# A binder's sheet against the helices of a DUF1127 protein

A glutamate projects from one helix of the target, a DUF1127 domain-containing protein from Rhodobacterales, at the edge of a site where acidic side chains border leucines and isoleucines. A 93-residue minibinder was modelled with its β-sheet laid across that surface. All structures and binding outcomes here were computed rather than measured.

Target sequence: MAFLTQTQSKPSLLNILADKIDGLKKSYAQYRVYTRTVAELAELSNRDLSDLGIGRGQIRAIAHEAAYGA

Starting binder: SLYKKFSEKIIKELKKEFGKKILEASVSSNTIEFKLKSGNILYFYLREKKGGEIRVIHVARTKSGKYLVQINYFHKDDLEKILESIKEFVKAQ

This is the structural model for those sequences.
């Protein structure tokens, strides 16, 4: 036990910053998916939405699930 | 029309590759529907946008009622890329 010197990797400031930037990129990408999905479904006619099995009142819920997974 | 040409090709290729997965297929004016043996229903909406792009909306409605939606744009000359996108979506279902 004492001979296995485990130096736990200390996260560098650069690694912490990179992780936060990646988190912001993911959040922005998800937001873009949400807003785009709302816009694209909202411009469809009622017939086109019905053909997709979607009610117009469901658009935001469906877009949120597409972007964020629920 | 471009939609009619694409829809015929798409249905033919999906039945060829995923035929055992598919219970039935139907076509409306802008939408192709596939009912799968899993109980999932897939919809593919294809519409040409100004500027020569094809918008493809992929929808899966799961047996539990959950929706998955994917929206991609392709150049109208890229039927093979459109088909590949649709095939990848079907594989995931």
């Amino acid at each position: 036990m004492a001979f296995l010197t485990q130096t736990q990797s200390k996260p560098s400031l650069l690694n912490i910053l990179a992780d936060k930037i990646d988190g912001l990129k993911k959040s922005y990408a998800q937001y873009r998916v949400y807003t785009r999905t709302v816009a694209e479904l909202a411009e469809l006619s009622n017939r086109d939405l019905s053909d997709l099995g979607i009610g117009r009142g469901q658009i935001r819920a469906i877009a949120h699930e597409a972007a964020y997974g629920a | 029309s471009l939609y009619k040409k694409f829809s015929e090709k798409i249905i033919k290729e999906l039945k060829k590759e995923f035929g055992k997965k598919i219970l039935e297929a139907s076509v409306s004016s802008n939408t192709i529907e596939f009912k799968l043996k899993s109980g999932n229903i897939l919809y593919f909406y294809l519409r040409e946008k100004k500027g020569g792009e094809i918008r493809v909306i992929h929808v899966a409605r799961t047996k539990s009622g959950k929706y998955l939606v994917q929206i991609n744009y392709f150049h109208k000359d890229d039927l093979e890329k459109i088909l590949e996108s649709i095939k990848e979506f079907v594989k995931a279902q």

That glutamate was the target's Glu40, and binder Arg55, Ile71 and Tyr73 all met it. Every mutation was made in the binder, and each mutant was compared with the template, the best design up to that point.

## The leucine patch and the glutamates

The binder with Tyr43 to Phe was predicted to match the template. On strand 3, either ring rested against target Asp51 and Leu52, suggesting that the hydroxyl contributed little. The mutation was not kept.

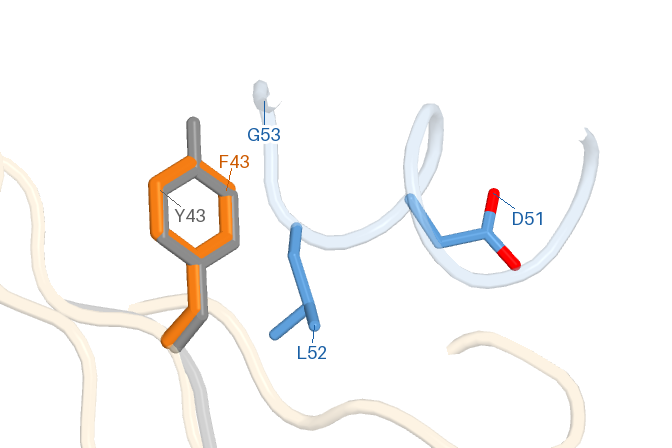
Tyr43 to Phe beside target Asp51, Leu52 and Gly53, with the old side chain gray, the new one orange and target residues blue. These views use one predicted model apiece and draw its polar contacts as dashes; the text goes by what most predictions agree on, which may be fewer bonds.

With Arg55 to Glu and Val69 to Ala in place, the binder underperformed the template in the prediction. Arg55, on strand 4, had formed salt bridges with target Glu40 and Glu43, whereas its replacement put negative charge near Glu40. On strand 5, alanine only grazed target Ile62, which valine had pressed against. Repulsion or poorer packing could explain the loss, and both mutations were dropped.

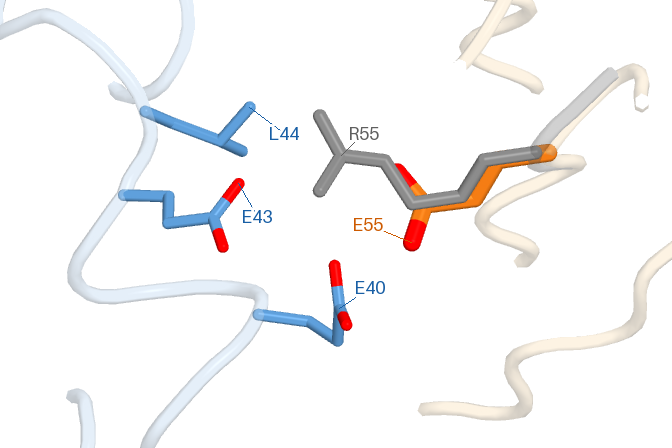
Arg55 to Glu near target Glu40, Glu43 and Leu44.

The variant carrying Arg55 to Gly and Lys66 to Arg probably bound as strongly as the template, by computation. Glycine gave up the salt bridges, but binder Arg47 took over target Glu40 and Glu43, while Arg66 on strand 5 paired with target Glu65. These new pairings may have compensated. The template stayed unchanged.

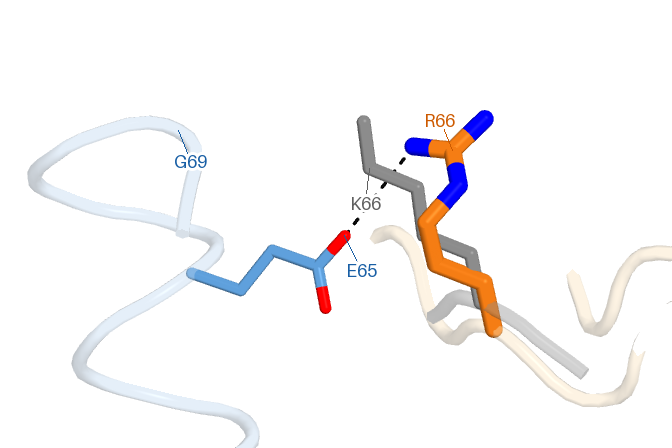
Lys66 to Arg near target Glu65 and Gly69.

## The rim and the middle of the sheet

My read on the prediction for Asn30 to Ser was no real difference. Either side chain in this loop merely brushed target Asp48, so little was at stake, and asparagine stayed.

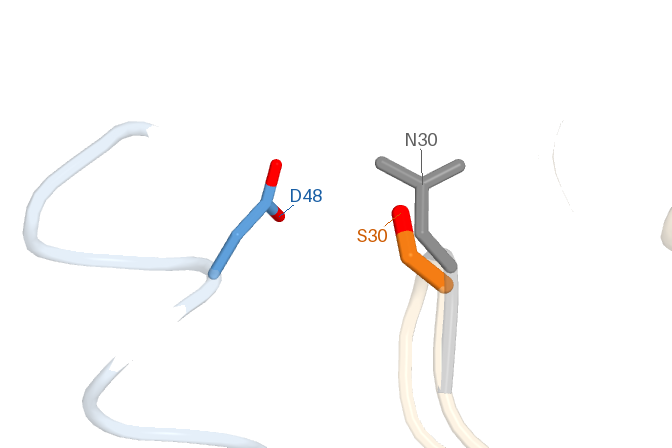
Asn30 to Ser beside target Asp48.

The binder with Asn30 to Ile and Tyr73 to Lys was predicted to underperform the template. Ile30 remained peripheral, but on strand 5 the lysine lost tyrosine's hydrogen bond to target Glu40 and found no steady partner. Binder Ile57 also left target Leu44. The lysine seemed the likelier cause, though it was not tested alone. Neither mutation was kept.

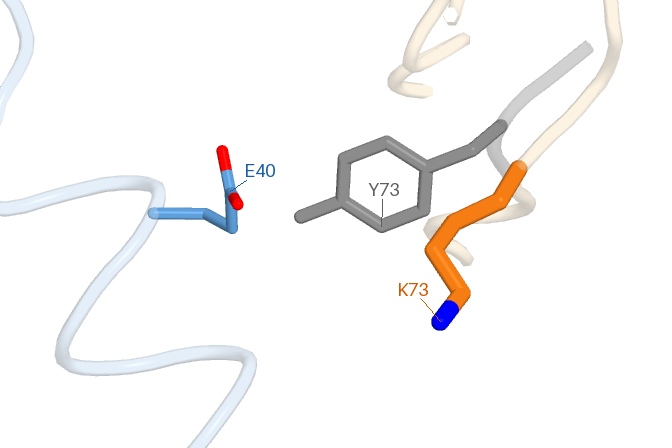
Tyr73 to Lys near target Glu40.

With Lys49 to Glu and Val59 to Tyr in place, predicted binding matched the template's. Position 49, on strand 3, lost its salt bridge to target Glu43. On strand 4, tyrosine reached target Leu52, Ile54 and Ile62 far better than valine had, but binder Tyr45 lost target Leu52 and binder Tyr67 lost target Gly53. Gains and losses may have cancelled, and the template stood.

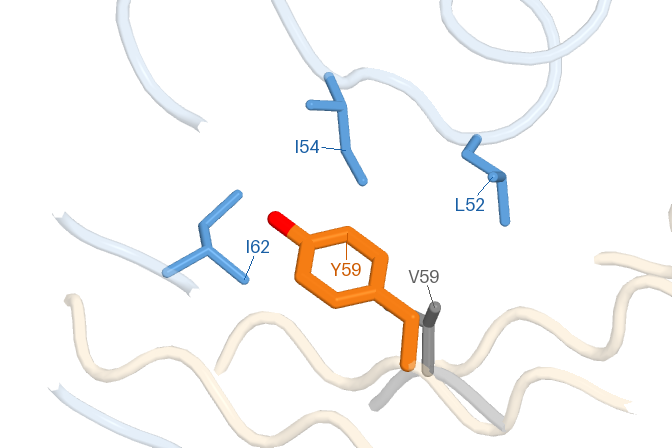
Val59 to Tyr among target Leu52, Ile54 and Ile62.

## Strand 3 and the end of a target helix

The Tyr45 to His variant was predicted to bind more strongly than the template. Histidine kept tyrosine's contacts with target Leu44, Asp48 and Leu52 but lost its hydrogen bond to Asp48. The contacts did not explain the gain, although a smaller ring may have fitted more comfortably. This mutant became the template.

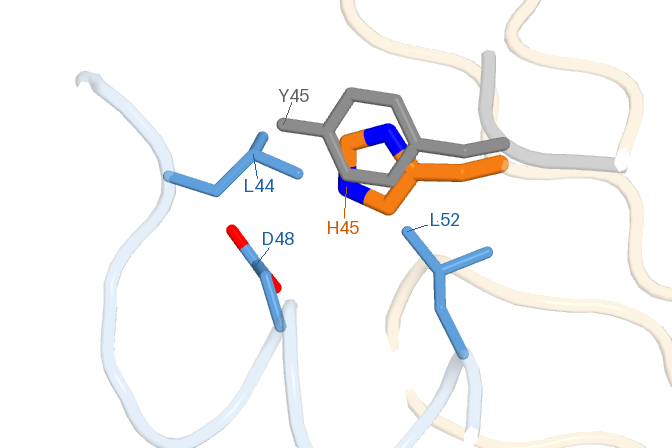
Tyr45 to His against target Leu44, Asp48 and Leu52.

For Tyr43 to Arg, the computation pointed to a gain in affinity. Tyrosine had simply leaned on target Asp51 and Leu52. Arginine still lay against Leu52 and also hydrogen-bonded to the backbone of both residues. Carbonyl oxygens at a helix end often lack partners, so a long, positive hydrogen-bond donor plausibly suited this spot better than either aromatic ring. Arg43 joined His45 in the template.

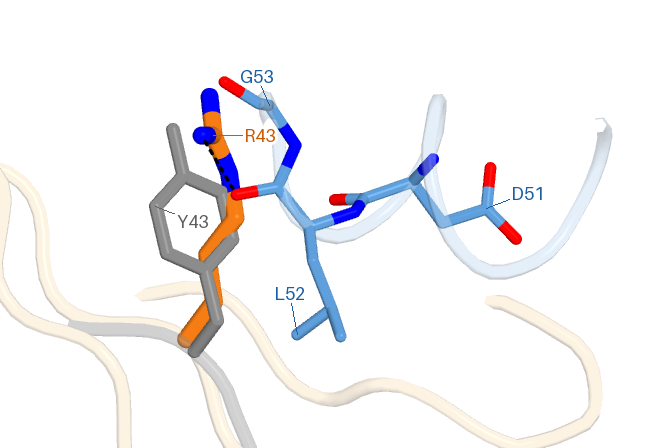
Tyr43 to Arg beside target Asp51, Leu52 and Gly53.

## Around target Glu40

The binder with Arg55 to Phe was predicted to underperform the template. The salt bridges to target Glu40 and Glu43 gave way to a ring lying against Glu40, and binder Tyr73 lost its packing there. Since glycine had been tolerated in an earlier pair, a bulky nonpolar ring beside a carboxylate may have mattered more than the missing charge. Arg55 stayed.

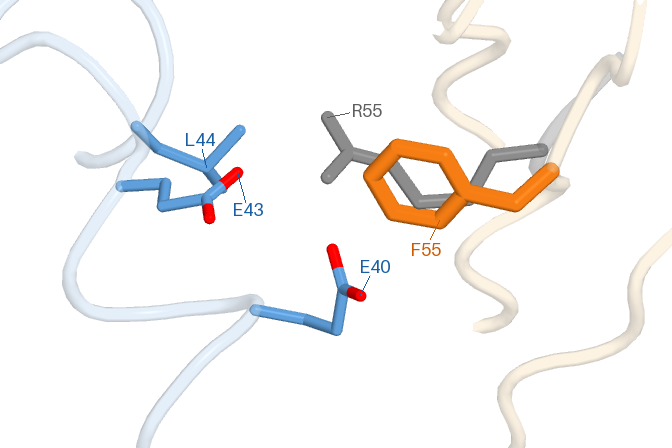
Arg55 to Phe near target Glu40, Glu43 and Leu44.

With Arg55 to Gln and Val69 to Ala in place, the binder matched the template in the model. Glutamine replaced the salt bridges with a hydrogen bond to target Glu40, which also paired with binder Arg47 and Lys49. Ala69 again scarcely reached target Ile62. This pointed to Glu55 as the earlier liability, although the template had since changed. Neither mutation was kept.

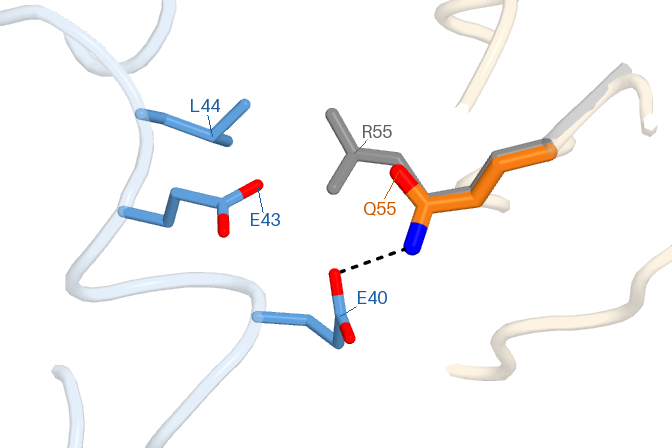
Arg55 to Gln near target Glu40, Glu43 and Leu44.

The variant with Lys49 to Ile and Ile71 to Phe was expected to bind less strongly. Ile49 lost the salt bridge to target Glu43. On strand 5, Phe71 kept target Thr37 and Glu40 and reached Leu41, but lost a backbone hydrogen bond with target Arg36, while binder Ile57 lost Leu41. The larger ring may have crowded its neighbours, though the pair could not be separated. Both were discarded.

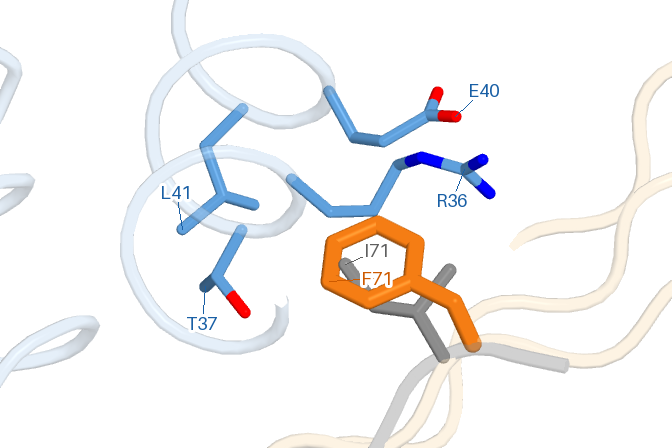
Ile71 to Phe among target Arg36, Thr37, Glu40 and Leu41.

My read on Arg43 to Gln with Tyr73 to Lys was a predicted loss in affinity. Glutamine held the backbone of target Asp51 but no longer that of Leu52. Lys73 gave up the hydrogen bond to target Glu40 and sat near the like charge of target Arg36. Either could have hurt, and the template stood.

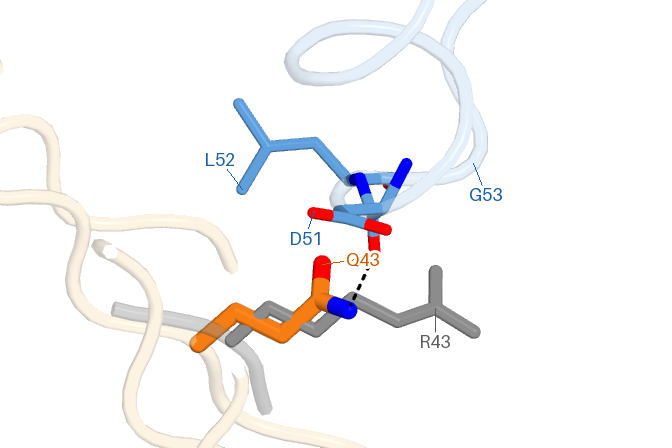
Arg43 to Gln beside target Asp51, Leu52 and Gly53.

## Strand 5 and the binder's helices

The binder with Tyr3 to Phe and Tyr67 to Ile was predicted to outbind the template. Position 3, in helix 1, had no steady target contact in either form. On strand 5, Tyr67 had hydrogen-bonded to the backbone of target Gly53 and touched Ile54, Gln58 and Ile62. Isoleucine kept only Ile62, while binder Leu68 newly met target Glu65. A β-branched residue may have suited the strand, but the contacts offered no clear explanation and neither mutation was isolated. Both entered the template.

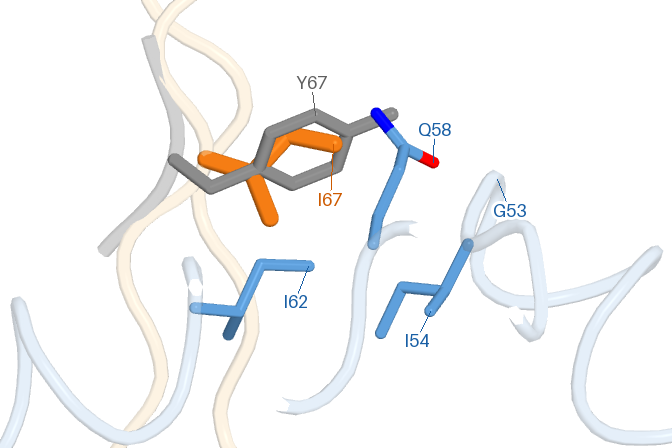
Tyr67 to Ile near target Gly53, Ile54, Gln58 and Ile62.

With Leu79 to Phe and Glu84 to Lys in place, the modelled binder matched the template. Both positions lay in helix 2, away from the target before and after, which probably explained the result. Neither mutation was kept.

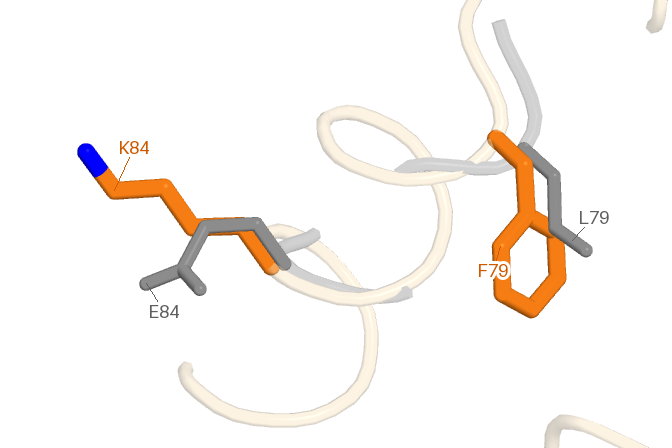
Leu79 to Phe and Glu84 to Lys, with no target residue close enough to draw.

The variant with Arg55 to Phe and Val69 to Phe was predicted to bind far less strongly. Phe55 again gave up the salt bridges to target Glu40 and Glu43. Phe69 reached target Ile54 as well as Ile62, but binder Arg47, Ile57 and Val59 lost target Asp48, Leu44 and Leu52, respectively. Phe55 alone had already been unfavourable, and the second ring may have wedged the surfaces apart. Both were rejected.

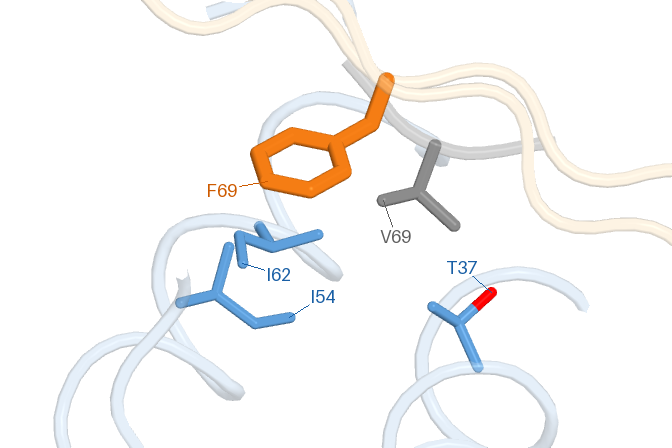
Val69 to Phe among target Thr37, Ile54 and Ile62.

## The edges of the sheet

For Lys50 to Pro, the prediction suggested no real difference. This loop position had no steady target contact either way, although nearby binder Arg47 lost its salt bridge to target Asp48. Lys50 stayed.

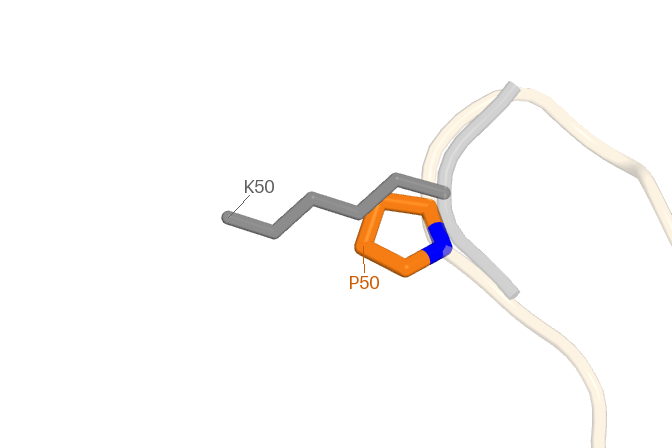
Lys50 to Pro, with no target residue close enough to draw.

The binder with Arg47 to Lys and Arg55 to Leu was predicted to match the template. On strand 3, position 47 switched from target Asp48 to Glu43. Leu55 traded salt bridges for packing against target Glu40, which paired with binder Lys49. The flexible basic side chains seemed able to cover for one another. The template was unchanged.

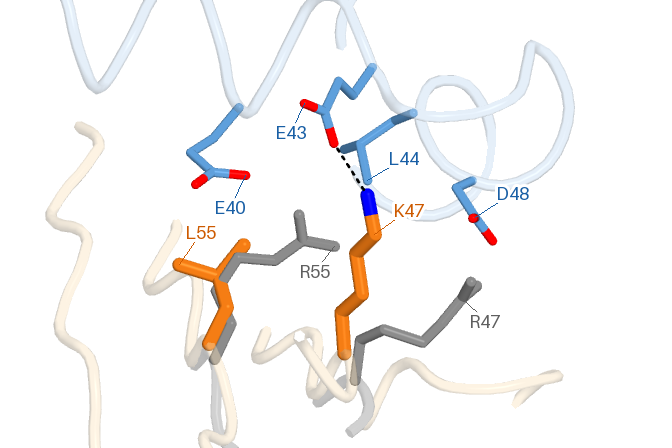
Arg55 to Leu and Arg47 to Lys near target Glu40, Glu43, Leu44 and Asp48.

With Ser26 to Lys in place, computed binding matched the template's. Neither residue held a steady target contact from strand 1, so the added charge apparently went unused. It was not kept.

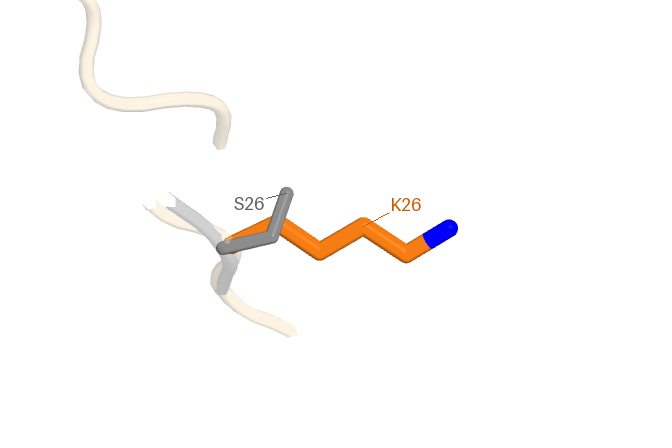
Ser26 to Lys, with no target residue close enough to draw.

## The whole interface

The best design combined Tyr3 to Phe, Tyr43 to Arg, Tyr45 to His and Tyr67 to Ile. It was predicted to bind far better than the starting binder, with a confidently modelled interface.

Final binder: SLFKKFSEKIIKELKKEFGKKILEASVSSNTIEFKLKSGNILRFHLREKKGGEIRVIHVARTKSGKILVQINYFHKDDLEKILESIKEFVKAQ

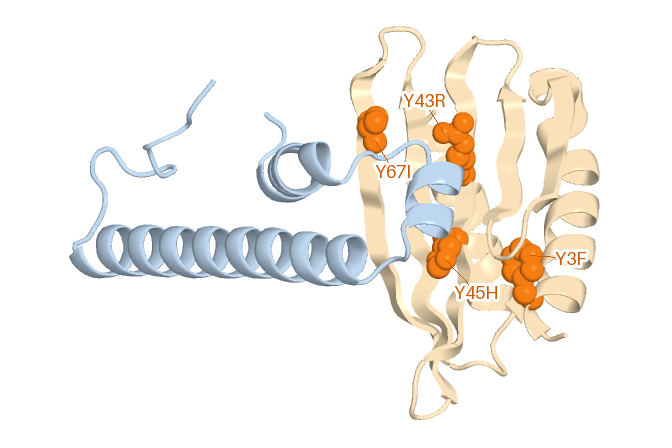
The final complex, with the target pale blue, the binder pale orange and side chains that differ from the start as orange spheres.

The predictions favoured arginine at binder position 43, reaching the backbone of target Asp51 and Leu52, and histidine at 45, against target Asp48 and Leu52. Compact aliphatic residues at 57, 59, 67, 69 and 71 covered target Thr37, Leu41, Leu44, Leu52 and Ile62, though Ile67 earned its place only alongside Phe3. Basic residues at 47, 49, 55 and 66 met the target's acids, with room for substitution, and Tyr73 hydrogen-bonded to target Glu40.

The clearest thing to avoid was phenylalanine at 55. Glutamate at 55, lysine at 73, glutamine at 43, isoleucine at 49 and phenylalanine at 69 or 71 were also suspect, though each appeared only in paired mutants. Overall, the predictions favoured modest side chains over the target's nonpolar patch, with positive charges and hydrogen-bond donors around its acidic border.